# Antibody Fv design against an HTH marR-type domain

This site poses a problem of mixed chemistry. Its largely helical surface is rich in acidic side chains, with hydrophobic residues between them and a basic patch at one end, so a binder must bury nonpolar surface while accommodating both kinds of charge. The target is an HTH marR-type domain-containing protein from a Marinimicrobia bacterium. All structures and binding effects described here were computed, and none was measured.

Target sequence: MYITNMQYSEFLFQLFFNLKALYQKNLNIPNISFQQALTLAIIDESGLKMSRLSKMLGIDNSTTTRLIDGLEKKGLVRRRRDDFDSRSLKVFLTNDGEKIYTSIELQLEEISFEIEKQLNKKNREQIVEAGIALNWALSKKLYK

Starting design: VH: DVQLKQSGPGLVQPSQSLSITCTVSGFSYFFLTIHWVRQSPGKGLEWLGVIRSRSTTYYNAAFISRLTISKDNSKSQVFFKMNSLQANDTGIYYCGRKIYKYGIAYWGQGTSVTVSS VL: DIQMTQTTSSLSASLGDRVTISCRASQDIENDLNWYQQKPDGTVKLLIYYASFLQSGVPSRFSGSGSGTDYSLTISNLEQEDIATYFCQQSKLYPLTFGGGTKLEIK

The predicted pose of the binder on its target:
């Protein structure tokens, strides 16, 4: 039974745990942890600054460094100096990292499709509209 | 709402190149995948190729030697370039947004291309 | 390559009619079949994806069915705005391929 007058905090927490559980159950990349998969999924093809990566993942810089060290040891990422700011490092996917990224992308798309199959047409439209507004609010809080 | 707007010349001389820009608005910071389709009197609708979120491209084998699809994520633009046009390349060229397992849900308005002899 | 066949290229019907448009694939495409509507002005709109799922904003009088190699688009209670050409398209394998289209006209 769904609570139609649910407090906003309950709604957000339930949504987070349901999505997390669903992704962890269904995102299957051999020898890649869930955190590593998320990290690979957000590294832009033009590279991503280490400080930006920390913000996007919601973790501190030292944790980010260890995460990237592990991925670099697996041959999935490389670090190099930013072409426009030689004091900052950018992270790039290697060729092997790109193959893993493609697998992640396809699996995320499949998971999303399976969720959509459970929804009627009206709810699909409403959820997308509400989700855009919610994501905007979350982004402002994360990156202000 | 997602919109795709196309720009490019409509009249092309034989052996010349066709360039179309597809500008995407409304949404697109992950998994931007843009397909190109044309409609011609002789062959109906033909899929030409796709560019995925990581600039990985796949081309219809019939066009691979003369077709280049590229993009600029900072401008949310996808670029279509086809070389060596001939009269049978006359038709309407579309860009479209497709996600795996879904159809092409968002279509550009189309670019009518005439290759004059 | 997977060939998509719509044997009916043109169809006439009256307002209020039920119309069925068929599409056949040269091999099993596992329901990875989409239907599009192209209006006379050239605008293209997705109607149905994955054989039977109705796209957002599409009237419920449109429905899709079928499996394997044989698929159908049904329009119930035909309306004037349904004058268009209808295409099926498979997404199972690259290159993506389209049916030849079925032009629908109202008597």
């Amino acid at each position: 039974m769904y609570i139609t007058n649910m407090q906003y905090s309950e709604f957000l927490f339930q949504l987070f745990f349901n999505l997390k559980a669903l992704y962890q159950k269904n995102l299957n990349i051999p020898n890649i942890s869930f955190q590593q998969a998320l990290t690979l999924a957000i590294i832009d093809e033009s590279g991503l600054k280490m400080s930006r990566l920390s913000k996007m993942l919601g973790i501190d810089n030292s944790t980010t460094t260890r995460l990237i060290d592990g991925l670099e040891k697996k041959g999935l990422v490389r670090r190099r100096r930013d072409d426009f700011d030689s004091r900052s490092l950018k992270v790039f996917l290697t060729n092997d990292g790109e193959k893993i990224y493609t697998s992640i992308e396809l699996q995320l798309e499949e998971i999303s499709f399976e969720i959509e199959k459970q929804l009627n047409k009206k709810n699909r439209e409403q959820i997308v509209e509400a989700g855009i507004a919610l994501n905007w609010a979350l982004s402002k809080k994360l990156y202000k | 709402d997602v919109q795709l707007k196309q720009s490019g010349p409509g009249l092309v001389q034989p052996s010349q190149s066709l360039s179309i820009t597809c500008t995407v608005s409304g949404f697109s910071y992950f998994f931007l995948t843009i397909h190109w389709v044309r409609q011609s009197p002789g062959k109906g609708l033909e899929w030409l190729g796709v560019i995925r979120s990581r600039s990985t491209t796949y081309y219809n084998a019939a066009f691979i030697s003369r077709l280049t699809i590229s993009k600029d994520n900072s401008k949310s633009q996808v670029f279509f370039k086809m070389n060596s046009l001939q009269a049978n390349d006359t038709g309407i060229y579309y860009c479209g947004r497709k996600i795996y397992k879904y159809g092409i849900a968002y279509w550009g308005q189309g670019t009518s291309v005439t290759v004059s002899s | 390559d997977i060939q998509m066949t719509q044997t009916t290229s043109s169809l006439s019907a009256s307002l209020g009619d039920r119309v069925t448009i068929s599409c056949r694939a040269s091999q099993d495409i596992e329901n990875d079949l989409n239907w599009y509507q192209q209006k006379p002005d050239g605008t293209v709109k997705l109607l149905i994806y994955y054989a039977s799922f109705l796209q957002s904003g599409v009237p419920s009088r449109f429905s899709g069915s079928g499996s394997g190699t044989d698929y159908s688009l049904t329009i119930s209670n035909l309306e004037q705005e349904d004058i268009a050409t209808y295409f099926c398209q498979q997404s199972k394998l690259y290159p993506l391929t389209f049916g030849g289209g079925t032009k629908l006209e109202i008597k």

Numbering runs sequentially along each chain. Antibody residues are labelled VH or VL, and all others belong to the target. Each mutant was compared with the parent sequence, meaning the best design up to that point.

## VH S55R

Predicted binding was weaker with VH S55R. The serine in CDR-H2 had hydrogen-bonded to target E45, and the mutant could not be placed reliably on the target. Arginine offered a complementary charge but may have been too long for this spot. The change was dropped.

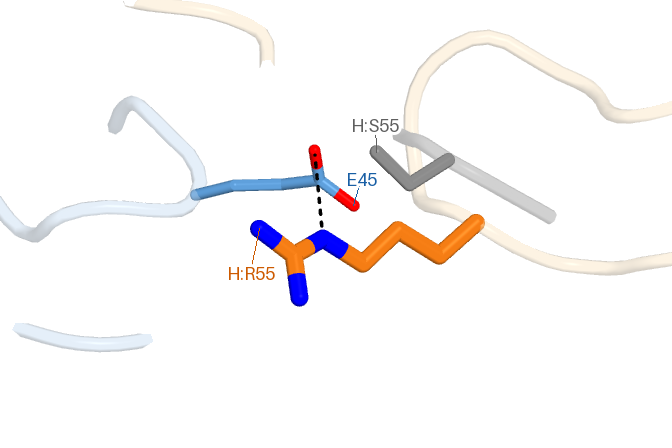
VH S55R beside target E45, with the old side chain in gray, the new one in orange and target residues in blue. Only one of the repeated predictions is pictured each time, with dashes for its possible hydrogen bonds; the discussion ignores those that don't recur across predictions.

## VH Y102D

VH Y102D strengthened predicted binding and entered the parent sequence. The CDR-H3 tyrosine had packed against target F113 and E116 and hydrogen-bonded to the latter, whereas aspartate put a like charge near E116. Those contacts did not explain the gain. Adjustments elsewhere may have contributed: VH Y100 reached F113 and VL Y49 gained a hydrogen bond to R124, although VL Y49 lost its packing on F113 and VH F30 left I42.

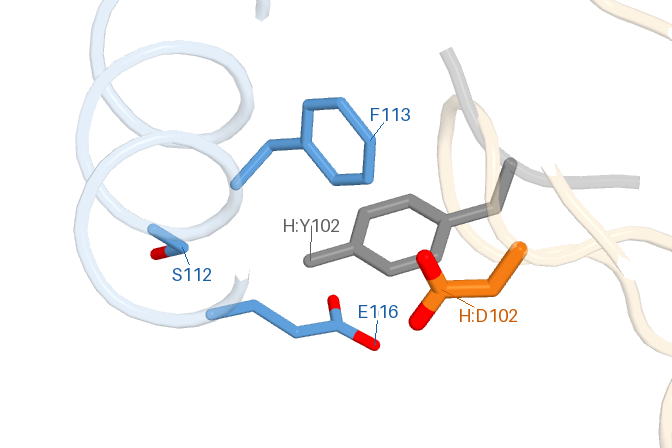
VH Y102D with target S112, F113 and E116.

## VH Y100W

VH Y100W was set aside after predicted binding weakened. The CDR-H3 tyrosine had lain against target E109, E110 and F113, with a hydrogen bond to E110. Tryptophan gave no dependable binding geometry, perhaps because its larger ring fitted this surface poorly.

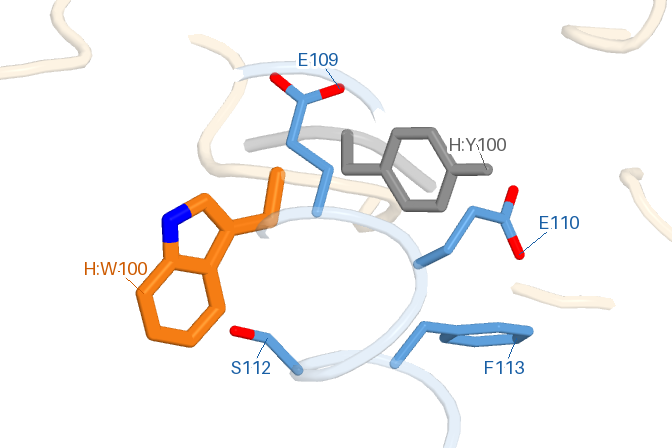
VH Y100W with target E109, E110, S112 and F113.

## VH R54I

With VH R54I, predicted binding was weaker, and the parent sequence stood. The CDR-H2 arginine had formed a salt bridge with target E98, hydrogen-bonded to the I43 backbone and packed against E45, L93 and Y101. Isoleucine only packed against E98 and Y101. In this background, new packing by VH F30 and VH S53 apparently did not repay the lost polar bonds.

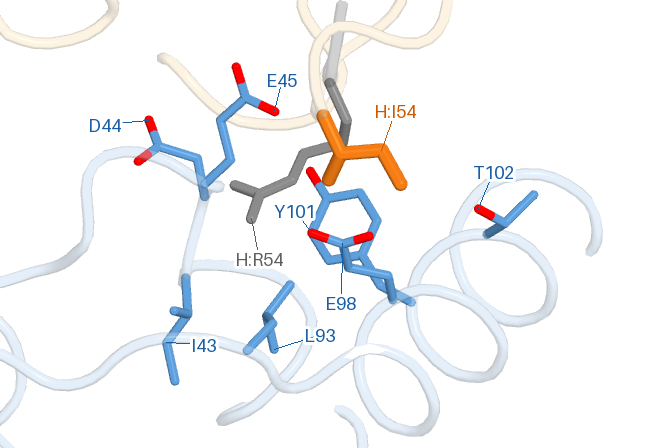
VH R54I among target I43, D44, E45, L93, E98 and Y101.

## VL Y50K

VL Y50K made predicted binding far weaker and was discarded. The CDR-L2 tyrosine had rested on target F113, and the lysine mutant had no well-defined pose. A flexible, charged chain was probably a poor substitute for a ring, particularly near target K117.

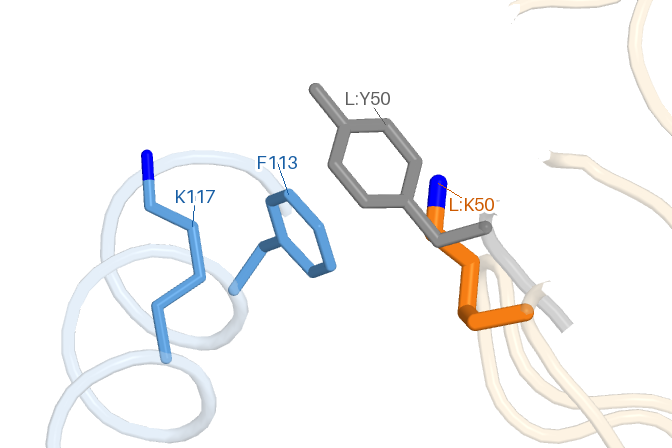
VL Y50K with target F113 and K117.

## VH D102R

Stronger predicted binding followed VH D102R, which was carried forward. Arginine replaced the like-charge pairing at target E116 with a salt bridge, and framework residue VH K71 gained another with E45. Relief of repulsion was a plausible cause, though this mutant could not separate it from the value of the new bridges.

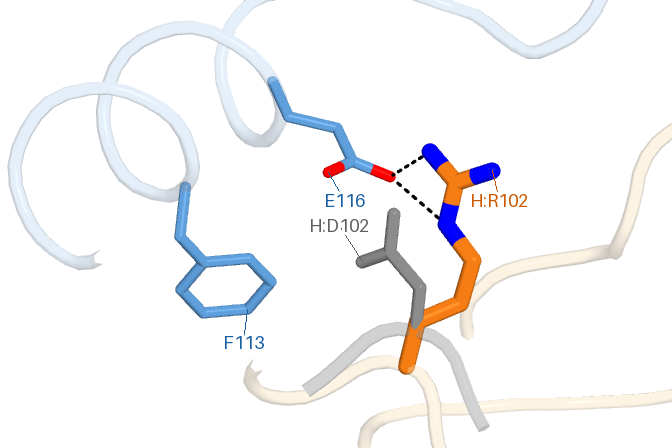
VH D102R with target F113 and E116.

## VH Y100L

Predicted binding weakened with VH Y100L, so tyrosine stayed. Leucine kept the packing against target E109 and E110 but missed F113, while VL Y49 and VL S56 lost hydrogen bonds to R124 and E125. Taken with the tryptophan mutant, this suggested that tyrosine had a suitable size and shape to span the surface.

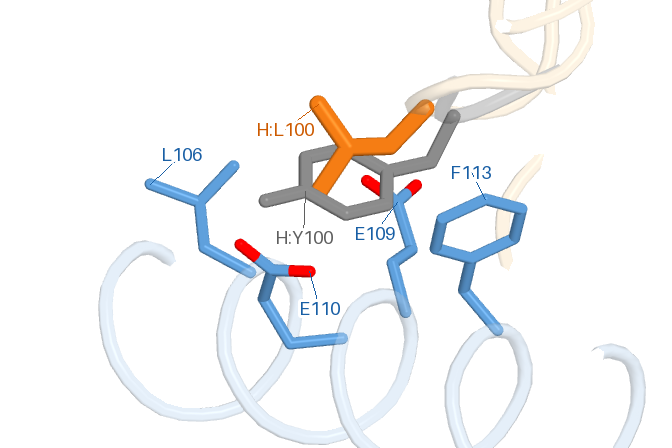
VH Y100L with target L106, E109, E110 and F113.

## VH R54N + VH R102L + VL Y50F

The combination VH R54N + VH R102L + VL Y50F had far weaker predicted binding and was not kept. It removed the arginines that bridged to target E98 and E116, along with the hydroxyl of the ring on F113. No trustworthy pose emerged, and the loss could not be assigned to any one change.

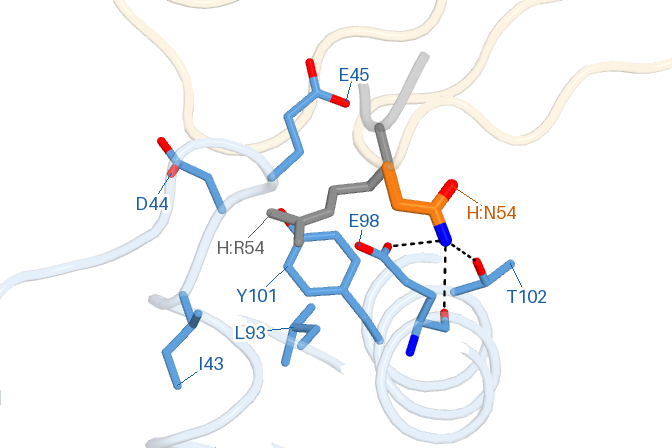
VH R54N, one of this mutant's changes, near target I43, E45, E98 and Y101.

## VH Y29R

VH Y29R gave stronger predicted binding and joined the parent sequence. The CDR-H1 tyrosine had made no consistent target contact, whereas arginine formed a salt bridge with D44. VH F31 also gained packing against E109. The likely benefit was a new charge pair that cost no existing contact.

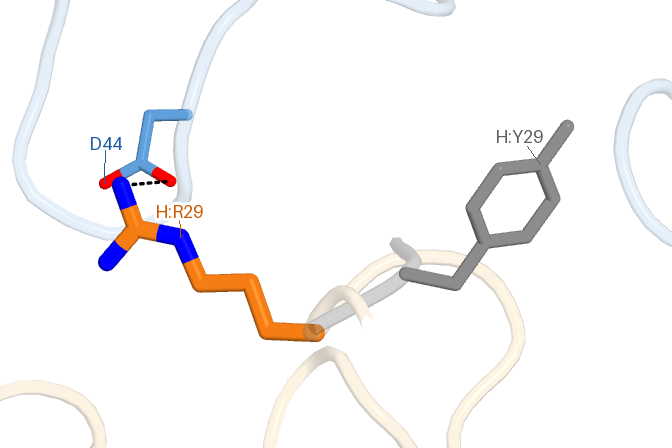
VH Y29R beside target D44.

## VH R52Y + VH R54Y + VH K101L

Predicted binding became far weaker with VH R52Y + VH R54Y + VH K101L, and all three changes were dropped. VH R52 had bridged to target E105 and E109, VH R54 had bridged to E98, and VH K101 had packed against F113. The mutant's placement was uncertain. Removing three positive charges opposite an acidic surface was a plausible cause, but their separate effects were unknown.

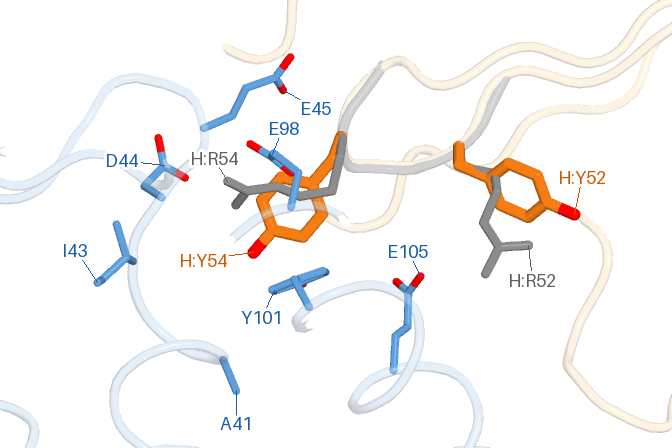
VH R52Y and VH R54Y laid onto the parent sequence's pose, near target E45, E98, Y101 and E105.

## VH T33Q + VH R54I + VL L54E

Together, VH T33Q + VH R54I + VL L54E strengthened predicted binding and gave a new parent sequence. VH Q33 grazed target E109, where threonine had made no lasting contact. VH I54 gave up arginine's polar bonds and packed against L93, E98 and Y101. In CDR-L2, VL E54 formed a salt bridge with K121, which leucine had only brushed. Nearby, VH R29 hydrogen-bonded to the I42 backbone and VH F30 packed against that residue.

Since VH R54I alone had weakened predicted binding, the companion changes or the updated background probably compensated. The K121 bridge was an attractive explanation but was never isolated.

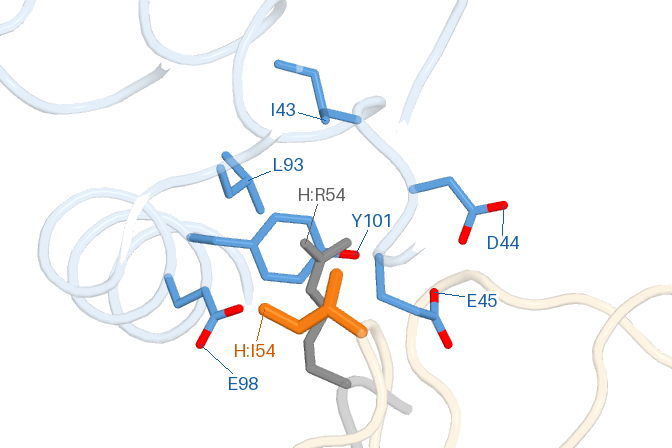
VH R54I, one of this mutant's changes, near target L93, E98 and Y101.

## VH R102S

VH R102S left predicted binding about the same, and arginine was retained. Serine lost the salt bridge to target E116 and made no persistent contact in its place. The bridge therefore seemed dispensable, and the earlier gain over aspartate may have come mostly from removing a negative charge.

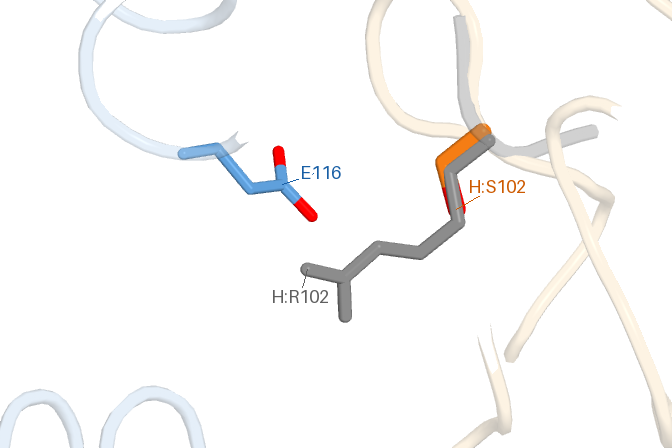
VH R102S beside target E116.

## VH F30I + VH I54F + VL Y49K

Far weaker predicted binding ruled out VH F30I + VH I54F + VL Y49K. VH I30 lost phenylalanine's contact with target I42, and VL K49 lost tyrosine's hydrogen bonds to E116 and R124. The bridge from VL E54 to K121 also disappeared. VH F54 extended its packing to D44 and E45, and VH K101 gained a bridge to E110, but these additions apparently could not offset the combined losses.

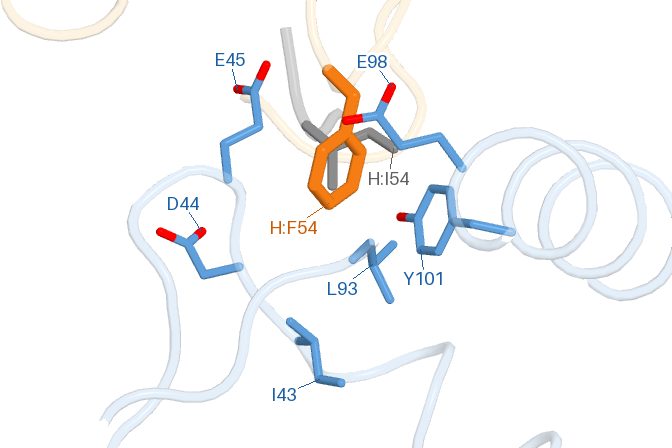
VH I54F, one of this mutant's changes, among target D44, E45, L93, E98 and Y101.

## VL Y49L

On its own, VL Y49L made predicted binding far weaker and was rejected. Leucine packed against target F113 but could not replace the framework tyrosine's hydrogen bonds to E116 and R124. Both replacements tried here had lost those bonds, suggesting that they mattered more than added hydrophobic contact.

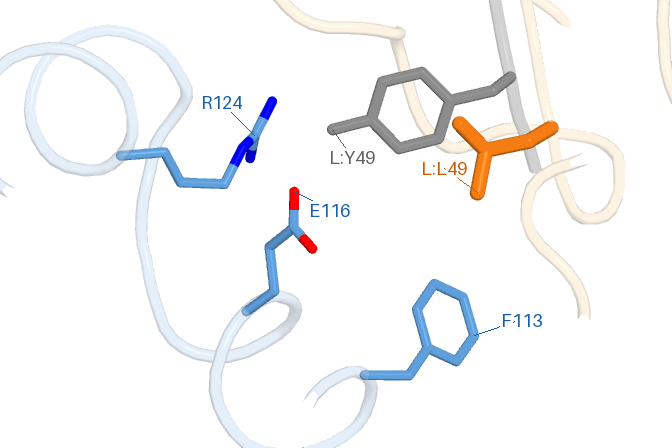
VL Y49L with target F113, E116 and R124.

## VH R52K

Predicted binding was essentially unchanged by VH R52K, so the parent sequence stood. Arginine had formed salt bridges with target E105 and E109, whereas lysine only just reached E105. The contacts did not explain this tolerance, though the retained positive charge may have been enough.

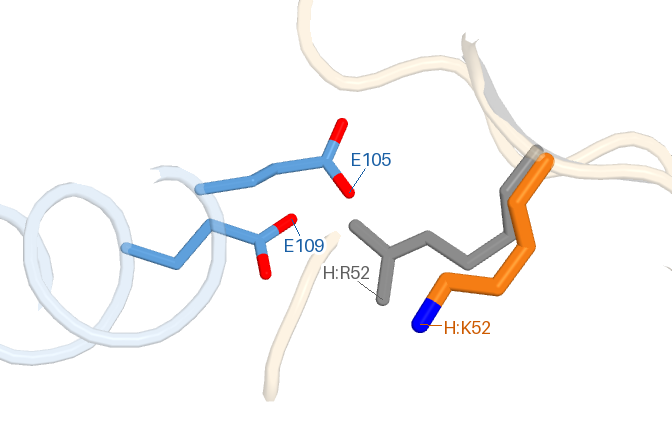
VH R52K with target E105 and E109.

## The resulting design

The best design carried VH Y29R + VH T33Q + VH R54I + VH Y102R + VL L54E. Its predicted binding was far stronger than that of the starting design, and its interface was modelled with confidence.

Final sequence: VH: DVQLKQSGPGLVQPSQSLSITCTVSGFSRFFLQIHWVRQSPGKGLEWLGVIRSISTTYYNAAFISRLTISKDNSKSQVFFKMNSLQANDTGIYYCGRKIYKRGIAYWGQGTSVTVSS VL: DIQMTQTTSSLSASLGDRVTISCRASQDIENDLNWYQQKPDGTVKLLIYYASFEQSGVPSRFSGSGSGTDYSLTISNLEQEDIATYFCQQSKLYPLTFGGGTKLEIK

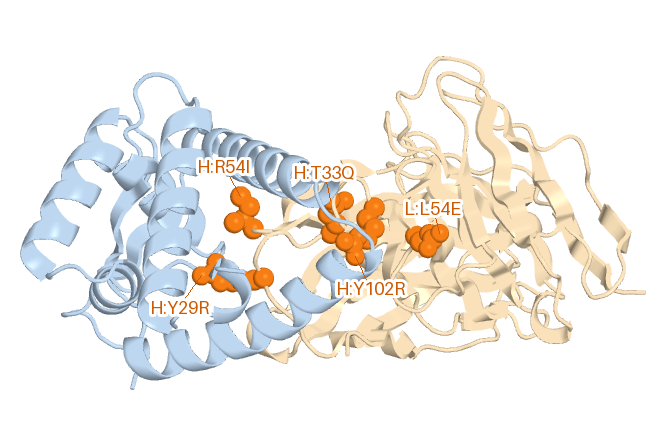
The whole final complex, with the target in pale blue, the antibody in pale orange and side chains that differ from the start as orange spheres.

## What this target wants from a binder

The predictions favored tyrosines at the centre of the interface: VH Y100 and VL Y50 against target F113, and VL Y49 hydrogen-bonding to E116 and R124. Every single replacement tried at these positions weakened predicted binding.

Around that centre, the predictions favored matching the local charge. Arginine suited VH 29 near target D44, and either arginine or lysine served at VH 52 near E105 and E109. VH 102 did equally well with arginine or serine, while aspartate and tyrosine were less favored. At the basic end, VL E54 paired with target K121, though its support came only from a combined mutant.

Positive charge did not help everywhere: serine was preferred to arginine at VH 55, even beside target E45. At VH 54, arginine beat isoleucine in the only direct comparison, and isoleucine succeeded only alongside other changes. The predictions argued against replacing the central tyrosines, stripping several positive charges at once, or treating extra contacts as sufficient evidence of a better design.